The target is an ImmA/IrrE family metallo-endopeptidase from Dermabacteraceae, possibly a single domain of it: MECPLPLRTSGRRRRTHHPMTTTSLPDTWTGPTTNQLIDSATDAGLIVCWISPRHPRQAAYAHAGGIIWLRRDLTDAEARSLLAHELGHCYYGDDGPQPPDIEARAWRWAARLLITDGAYAMAERQVGPSVPGLAEHLHVTSEAVAAYQSILRRVA

The starting binder is a nanobody: QVQLVESGGGLVQAGGSLRLSCAASGRIRDINAMGWFRQAPGKERDIVAAIYLFVGSTYYADSVKGRFTISRDNAKNTVYLQMNSLKPEDTAVYYCNAQRLDGEVADQYQSWGQGTQVTVSS

Modelled complex:
């Protein structure tokens, strides 16, 4: 089953710079909230379920059924970030256990959705480049920040 | 890959109006945001306005607030920039930009149009 992406409309490089200061989205833009991600997923035909805190995984995506599940004990930053991550798996059609490079791809996808270049640049000026500080400031998990930083390091 | 086709530029007298259009095609589900940047001779390319397609939020540079309006046609994968009360300072090449979700290196996360000239005579 192909993922019906939340970015259906109606109903694009860079200078050699890290970060992109003059061609990036503004620092006043935040990424989607947890509720906005849920609404977009359900509008796209996915089912989002909250499950027991005793479940060993925090989140998962079942491609065949179009189902995302999240533990109900997640903080908002965790739920927001993990939901975006599972939407990344949905976008790429990932099914079953994922090797590290496929997990990293899903985290890069999530990071691009959650973290604008402008918001990142402002956060880094205010709290420095450390992952834990940025994650707290940007209201995302450390995995999302690390993935965002990995994109910056991949500039040719 | 995403292709962006701009239209609507031209020559206009100060105080006049123009409407720019940018139509996206290709992997449009890959687009997170669309916007307009402009570059005057000898200056850096600066953001003018943007729309976050996921949630509909808009952004405007201070120099254009109240005069320019970005909007989208939900049915056509097209973003518009309505430019009113144009000033000679608005003269520039205007570029459509799409922020993409899929990529591996920084350059792959943006797509750009070819640019359209807007010239505002005094």
């Amino acid at each position: 089953m192909e993922c019906p992406l939340p970015l259906r409309t109606s109903g694009r490089r860079r200078r050699t710079h890290h970060p992109m200061t003059t061609t990036s989205l503004p620092d006043t833009w935040t990424g989607p909230t947890t509720n906005q991600l849920i609404d977009s997923a359900t509008d796209a035909g996915l089912i989002v379920c909250w499950i027991s805190p005793r479940h060993p995984r925090q989140a998962a995506y079942a491609h065949a059924g179009g189902i995302i599940w999240l533990r109900r004990d997640l903080t908002d930053a965790e739920a927001r970030s993990l939901l975006a991550h599972e939407l990344g798996h949905c976008y790429y059609g990932d099914d079953g256990p994922q090797p590290p490079d496929i997990e990293a791809r899903a985290w890069r996808w999530a990071a691009r959705l959650l973290i604008t270049d402008g918001a990142y640049a402002m956060a880094e000026r205010q709290v420095g480049p450390s992952v834990p500080g940025l994650a707290e400031h940007l209201h995302v998990t450390s995995e999302a920040v690390a993935a965002y930083q990995s994109i910056l390091r991949r500039v040719a | 890959q995403v292709q962006l086709v701009e239209s609507g530029g031209g020559l206009v007298q100060a105080g006049g109006s123009l409407r720019l259009s940018c139509a996206a095609s290709g992997r449009i589900r890959d687009i997170n945001a669309m916007g307009w940047f402009r570059q005057a001779p000898g200056k850096e390319r600066d953001i003018v306005a943007a729309i976050y397609l996921f949630v509909g939020s808009t952004y405007y540079a201070d120099s254009v607030k109240g005069r320019f309006t970005i909007s989208r046609d939900n049915a056509k994968n097209t973003v518009y920039l309505q430019m009113n009360s144009l000033k000679p300072e608005d003269t520039a090449v205007y570029y459509c930009n799409a922020q993409r979700l899929d990529g591996e290196v920084a350059d792959q996360y943006q797509s750009w149009g070819q640019g359209t000239q807007v010239t505002v005579s005094s």

Both chains are numbered sequentially, without antibody numbering. The nanobody's CDR3 loop lies against target helices bearing Tyr91, Tyr92, Trp109, Arg112 and Leu113. CDR2 covers the target's Pro26, Trp29 and Pro32, while CDR1 reaches its Glu2 and Tyr91. All structures and statements about binding here come from prediction, not measurement. This design is the first baseline.

N97Y/G103E alters two CDR3 residues: Asn97 has no stable contact, and Gly103 grazes the target's Tyr92 and Arg108. Computed binding goes down. No reliable pose emerges, and the old contacts offer little explanation.

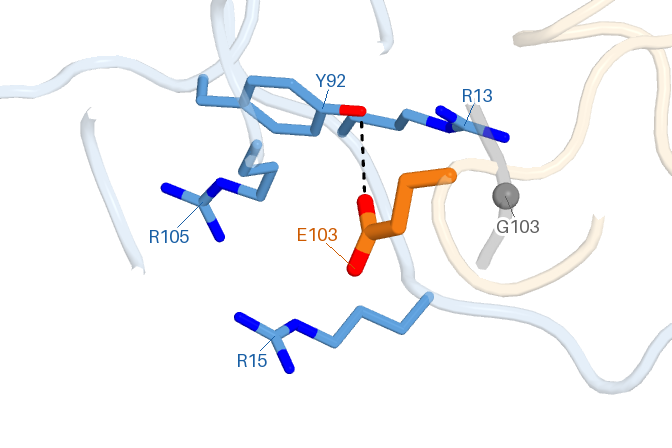
G103E near target Arg13, Tyr92 and Arg105, with the old side chain gray, the new one orange and target residues blue. The close-ups each come from a single predicted structure, whose polar contacts are dashed; the description keeps to bonds found in a majority of the models.

In A50V/Y52I/A98G/L101T, the binder's Ala50 and Tyr52 start on target Trp29, with Tyr52 also hydrogen-bonding to the target backbone at Leu113. Ala98 has no steady partner, and Leu101 rests against target Trp109, Arg112 and Leu113. Computed binding falls, and the pose is uncertain. Smaller, more polar threonine may cover leucine's largely hydrophobic patch poorly.

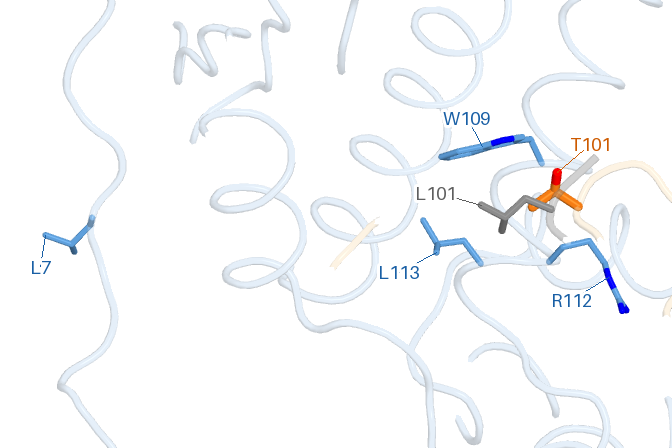
L101T beside target Trp109, Arg112 and Leu113.

I28T/V55I/R100W/D102S replaces the noncontacting Ile28, along with Val55 (on target Pro32 and Gln36), Arg100 (whose backbone bonds to target Arg112) and Asp102 (packed against target Tyr91 and hydrogen-bonded to Tyr92). The variant lowers computed binding and has no dependable pose. One possible cause is that serine is too short to reach Tyr92.

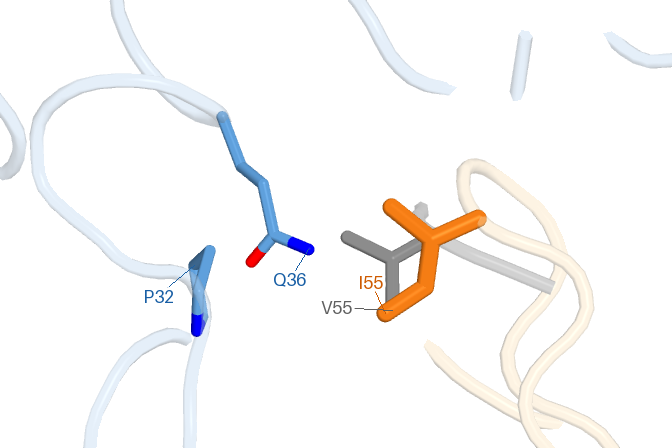
V55I overlaid on the baseline pose, by target Pro32 and Gln36.

L53T/F54L/V55M/Y109F changes Val55 and the noncontacting Leu53, plus Phe54, which lies among target Pro6, Pro32, Leu37, Ser40 and Leu113, and Tyr109, which leans on target Arg112 and Ile151. Computed binding drops. With no trustworthy pose, the loss cannot be traced to one replacement.

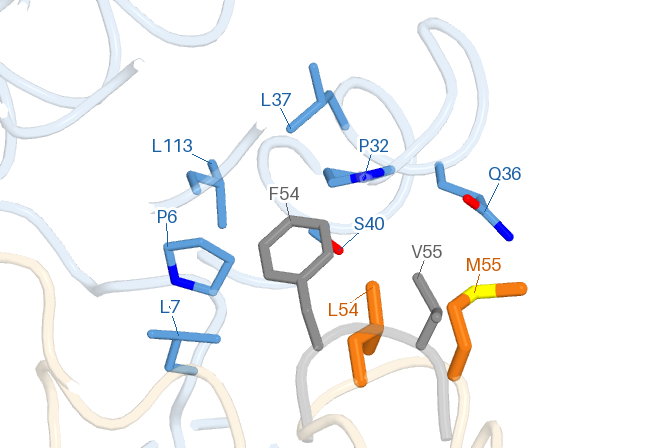
F54L and V55M on the baseline pose, near target Pro32, Gln36, Ser40 and Leu113.

I28F/R29L pairs a replacement at the noncontacting Ile28 with one at Arg29, which forms a salt bridge to target Glu2 and touches Leu5. Computed binding goes up, and the variant becomes the baseline. Phe28 finds no steady partner, but the binder's Leu29 settles on target Tyr91 in a shifted pose. Burying leucine against an aromatic ring may outweigh both the salt bridge and the contacts lost by the binder's Ala50 and Tyr52.

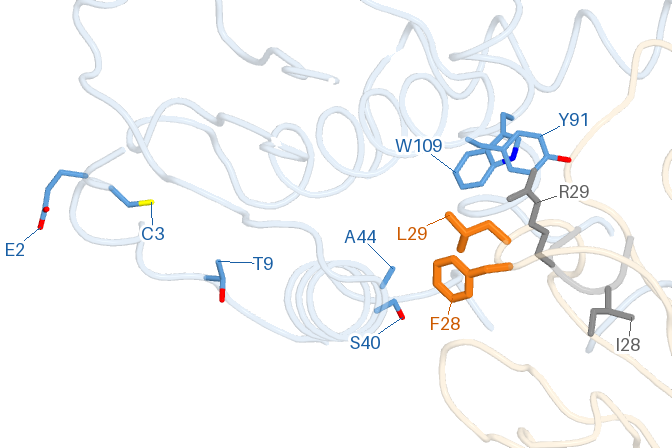
R29L and I28F with target Glu2, Tyr91 and Trp109.

F28T/Y52N/V55F/D102S replaces the noncontacting Phe28, Tyr52 (now on target Leu25 and Trp29), Val55 (on target Trp29, Pro32 and Gln36) and Asp102 (still bonded to target Tyr92). Computed binding falls steeply, with no convincing pose. Removing a ring at 52 while adding one at 55 could spoil the fit of CDR2.

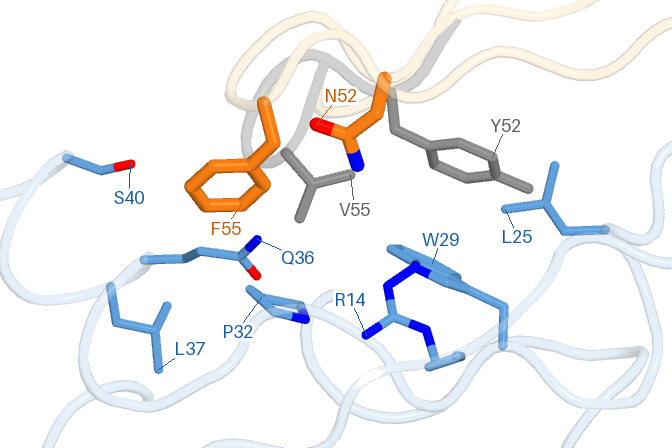
V55F and Y52N on the baseline pose, near target Leu25, Trp29, Pro32 and Gln36.

In D30I/Y59V, the binder's Asp30 initially hydrogen-bonds to target Tyr91, and its Tyr59 lies on target Pro26. The result is a large drop in computed binding. Neither new residue holds a contact, and the binder shifts, separating its Asp102 from target Tyr92. Isoleucine's side chain cannot hydrogen-bond, and valine probably falls short of the proline.

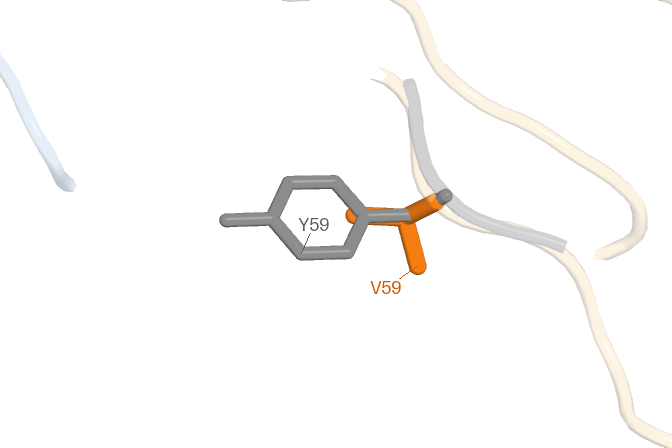
Y59V with the old binder laid onto the new pose, and no target residue close enough to draw.

Y52M/Q110D exchanges Tyr52, on target Leu25 and Trp29, and Gln110, which only brushes target Thr23. Computed binding declines. Met52 keeps Trp29 but not Leu25, and Asp110 has no partner. The shifted binder gains some packing elsewhere but loses some in CDR3, so the tyrosine ring may help to position it.

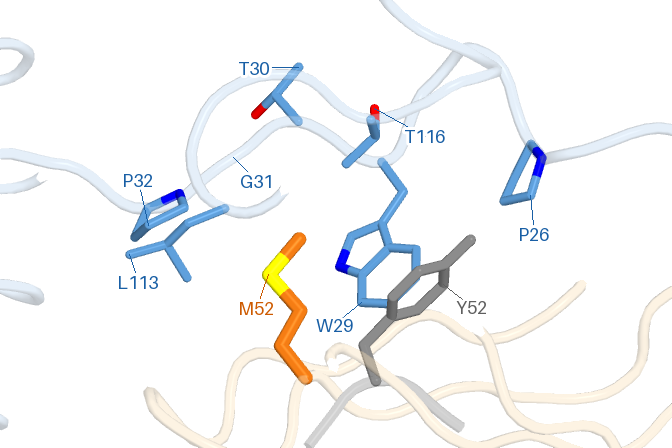
Y52M near target Pro26, Trp29 and Pro32.

Y52V/V55L concerns the two CDR2 residues that share target Trp29. Computed binding goes down sharply, and no pose is reliable. Both replacements are hydrophobic, which suggests that shape matters here as well as greasiness.

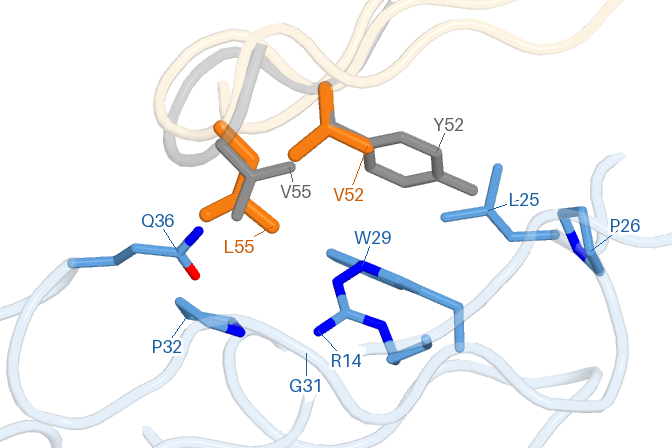
V55L and Y52V on the baseline pose, by target Leu25, Trp29 and Pro32.

A50K/Y109M replaces Ala50, in marginal contact with target Leu25, and Tyr109, on target Arg112 and Ile151. This lowers computed binding. The nanobody sits differently, with neither new side chain engaged. A long, charged lysine plausibly suits the leucine surface poorly, and methionine lacks tyrosine's flat face.

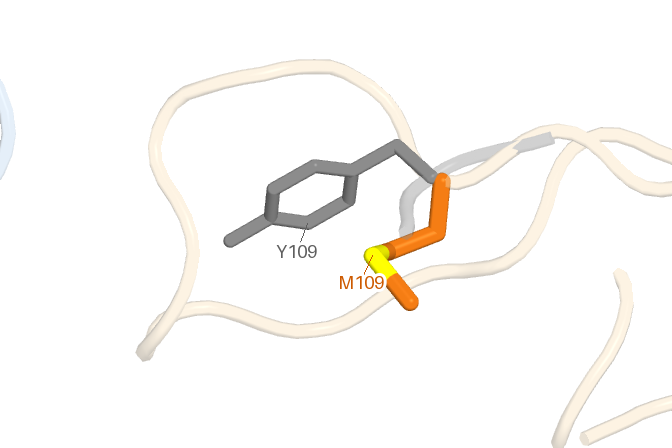
Y109M with the old binder laid onto the new pose, and no target residue within drawing range.

F28H/D30V/Q99E/D102M changes the noncontacting Phe28, Gln99 at the edge of target Leu25, and the aspartates bonded to target Tyr91 and Tyr92. Computed binding plunges, and the pose is unresolved. Losing both carboxylates is a likely contributor.

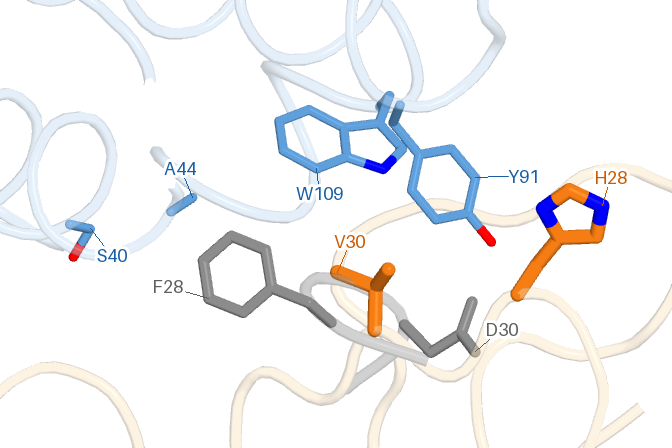
F28H and D30V on the baseline pose, near target Tyr91 and Trp109.

Q99I/Q110M replaces two glutamines that skim target Leu25 and Thr23, respectively. Computed binding is much lower, with no credible pose. Such faint contacts do not explain so large a loss.

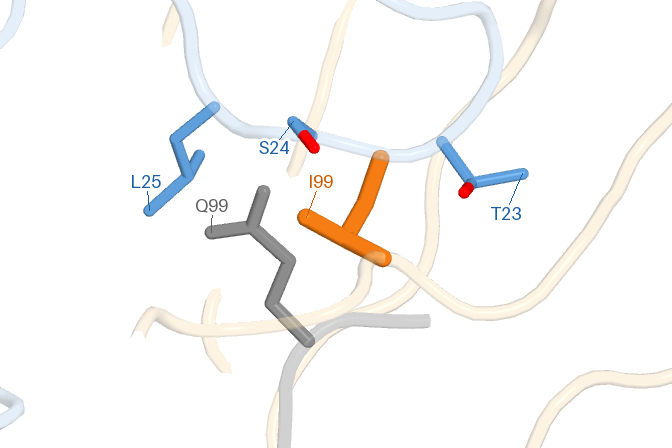
Q99I beside target Thr23, Ser24 and Leu25.

In R27V/Y109D, the binder's Arg27 starts out packed and hydrogen-bonded against target Tyr91, and its Tyr109 lies on target Arg112 and Ile151. Computed binding drops heavily. Val27 touches target Pro6 instead, Asp109 has no partner, and Asp102 leaves target Tyr92 as the pose moves. New contacts elsewhere apparently cannot repay these losses.

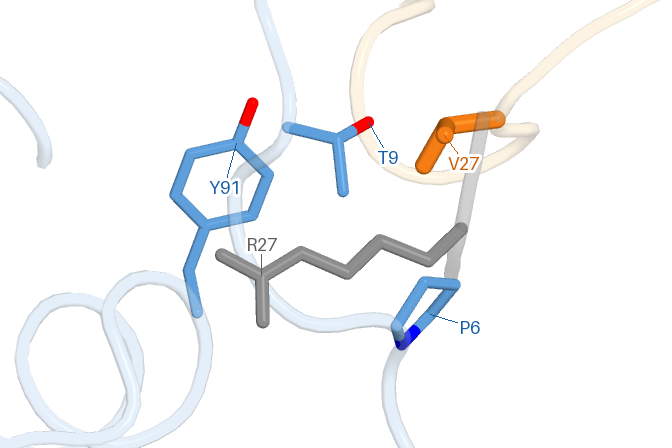
R27V with target Pro6, Thr9 and Tyr91.

R27P/D30L/Y52W/V55S replaces both CDR1 residues that bond to target Tyr91 and both CDR2 residues on target Trp29. Down goes computed binding, by a wide margin, and no firm pose remains. Neither proline nor leucine can supply the side-chain hydrogen bonds, which may account for part of it.

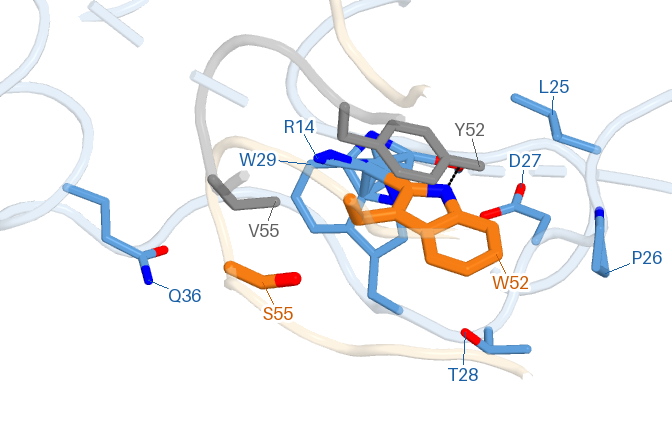
Y52W and V55S near target Leu25, Pro26, Trp29 and Gln36.

V105T/Y109H changes Val105, on target Arg154 and Val155, together with Tyr109, on target Arg112 and Ile151. Computed binding decreases. Thr105 keeps valine's partners and adds target Ala156 and a backbone bond to Arg112, while His109 retains only Arg112. The shift again separates the binder's Asp102 from target Tyr92, which may cost more than the additions bring.

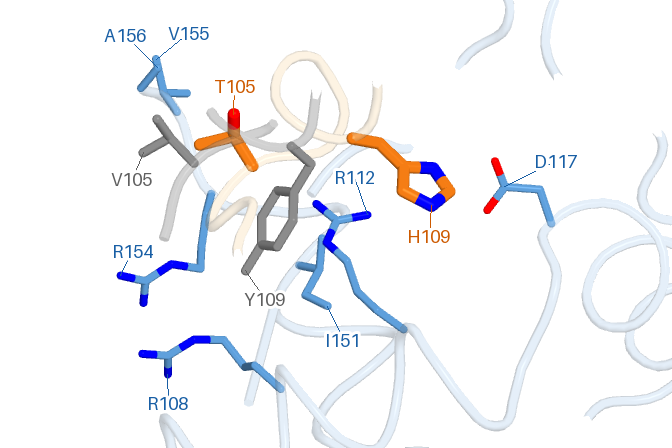
V105T and Y109H among target Arg112, Ile151, Arg154 and Val155.

L29Y/L101Y replaces the binder's leucines on target Tyr91 and on the target patch of Trp109, Arg112 and Leu113. A steep fall in computed binding follows, without a dependable pose. Either site may be too tight for a rigid ring with a polar tip.

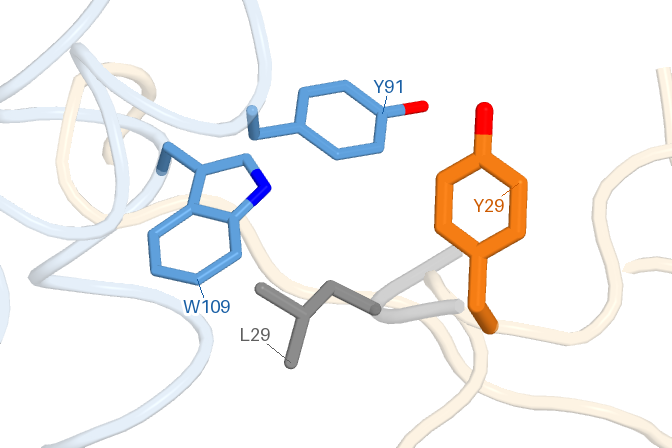
L29Y on the baseline pose, next to target Tyr91 and Trp109.

F28T/F54I/R100F/G103V replaces the noncontacting Phe28, Phe54 (on target Ser40 and Leu113), Arg100 (grazing target Arg112) and Gly103 (grazing target Tyr92 and Arg108). Computed binding goes up greatly, making this the baseline. The binder's Thr28 has no partner, Ile54 adds target Pro32 and Gln36, Phe100 bonds through its backbone to target Arg112, and Val103 packs against Arg112 and Ile151. In the shifted pose, the binder's Asp30 bonds to target Trp109 instead of Tyr91. Compact branched side chains at 54 and 103 may fill the interface better, though no replacement is tested alone.

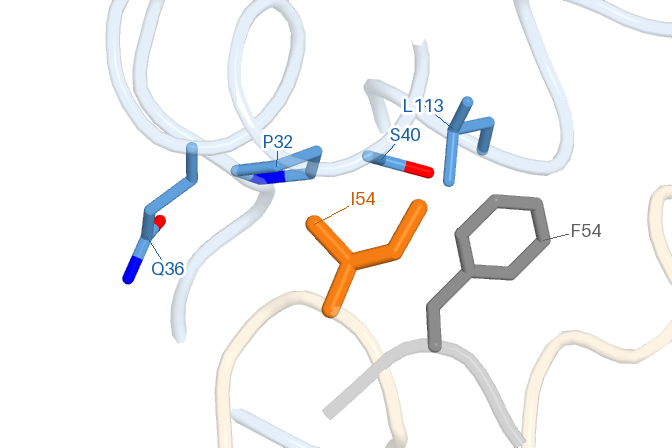
F54I among target Pro32, Gln36, Ser40 and Leu113.

The best design thus carries I28T/R29L/F54I/R100F/G103V. Its computed binding is far above that of the start, and its modelled interface is moderately confident: QVQLVESGGGLVQAGGSLRLSCAASGRTLDINAMGWFRQAPGKERDIVAAIYLIVGSTYYADSVKGRFTISRDNAKNTVYLQMNSLKPEDTAVYYCNAQFLDVEVADQYQSWGQGTQVTVSS

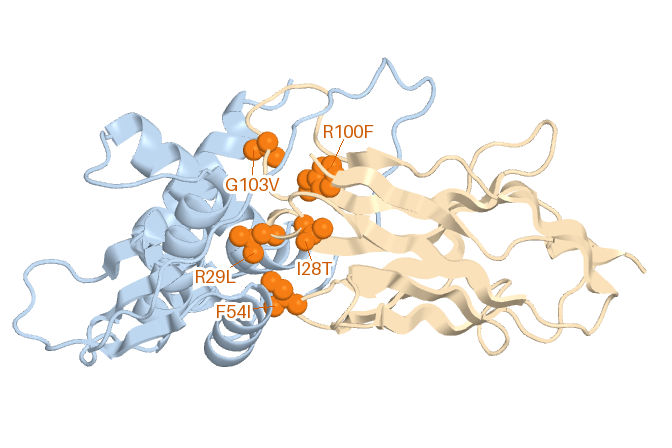
The final complex, with the target pale blue, the binder pale orange and side chains that differ from the start as orange spheres.

For this target, the predictions favor moderately sized hydrophobic side chains against the helices: binder Leu29 on target Tyr91 and Trp109, Ile54 by Ser40 and Leu113, Leu101 on Trp109 and Leu113, and Val103 on Arg112 and Ile151. Polar partners surround them. Binder Arg27 bonds to the backbone of target Tyr91, Asp30 to Trp109, and Asp102 to Tyr92 and Arg13, while binder Glu104 forms salt bridges with target Arg108 and Arg154. The target loop from Leu25 to Pro32 appears to suit the binder's Tyr52, Val55 and Tyr59.

The predictions argue against tyrosines at binder positions 29 and 101 together, hydrophobic replacements for its Arg27 or Asp30, and shifts that pull its Asp102 off target Tyr92. Every variant that replaces binder Tyr52, Val55, Asp102 or Tyr109 also lowers computed binding. Because replacements always come in groups, these preferences are inferences about single positions, and are safest applied to the combinations modelled.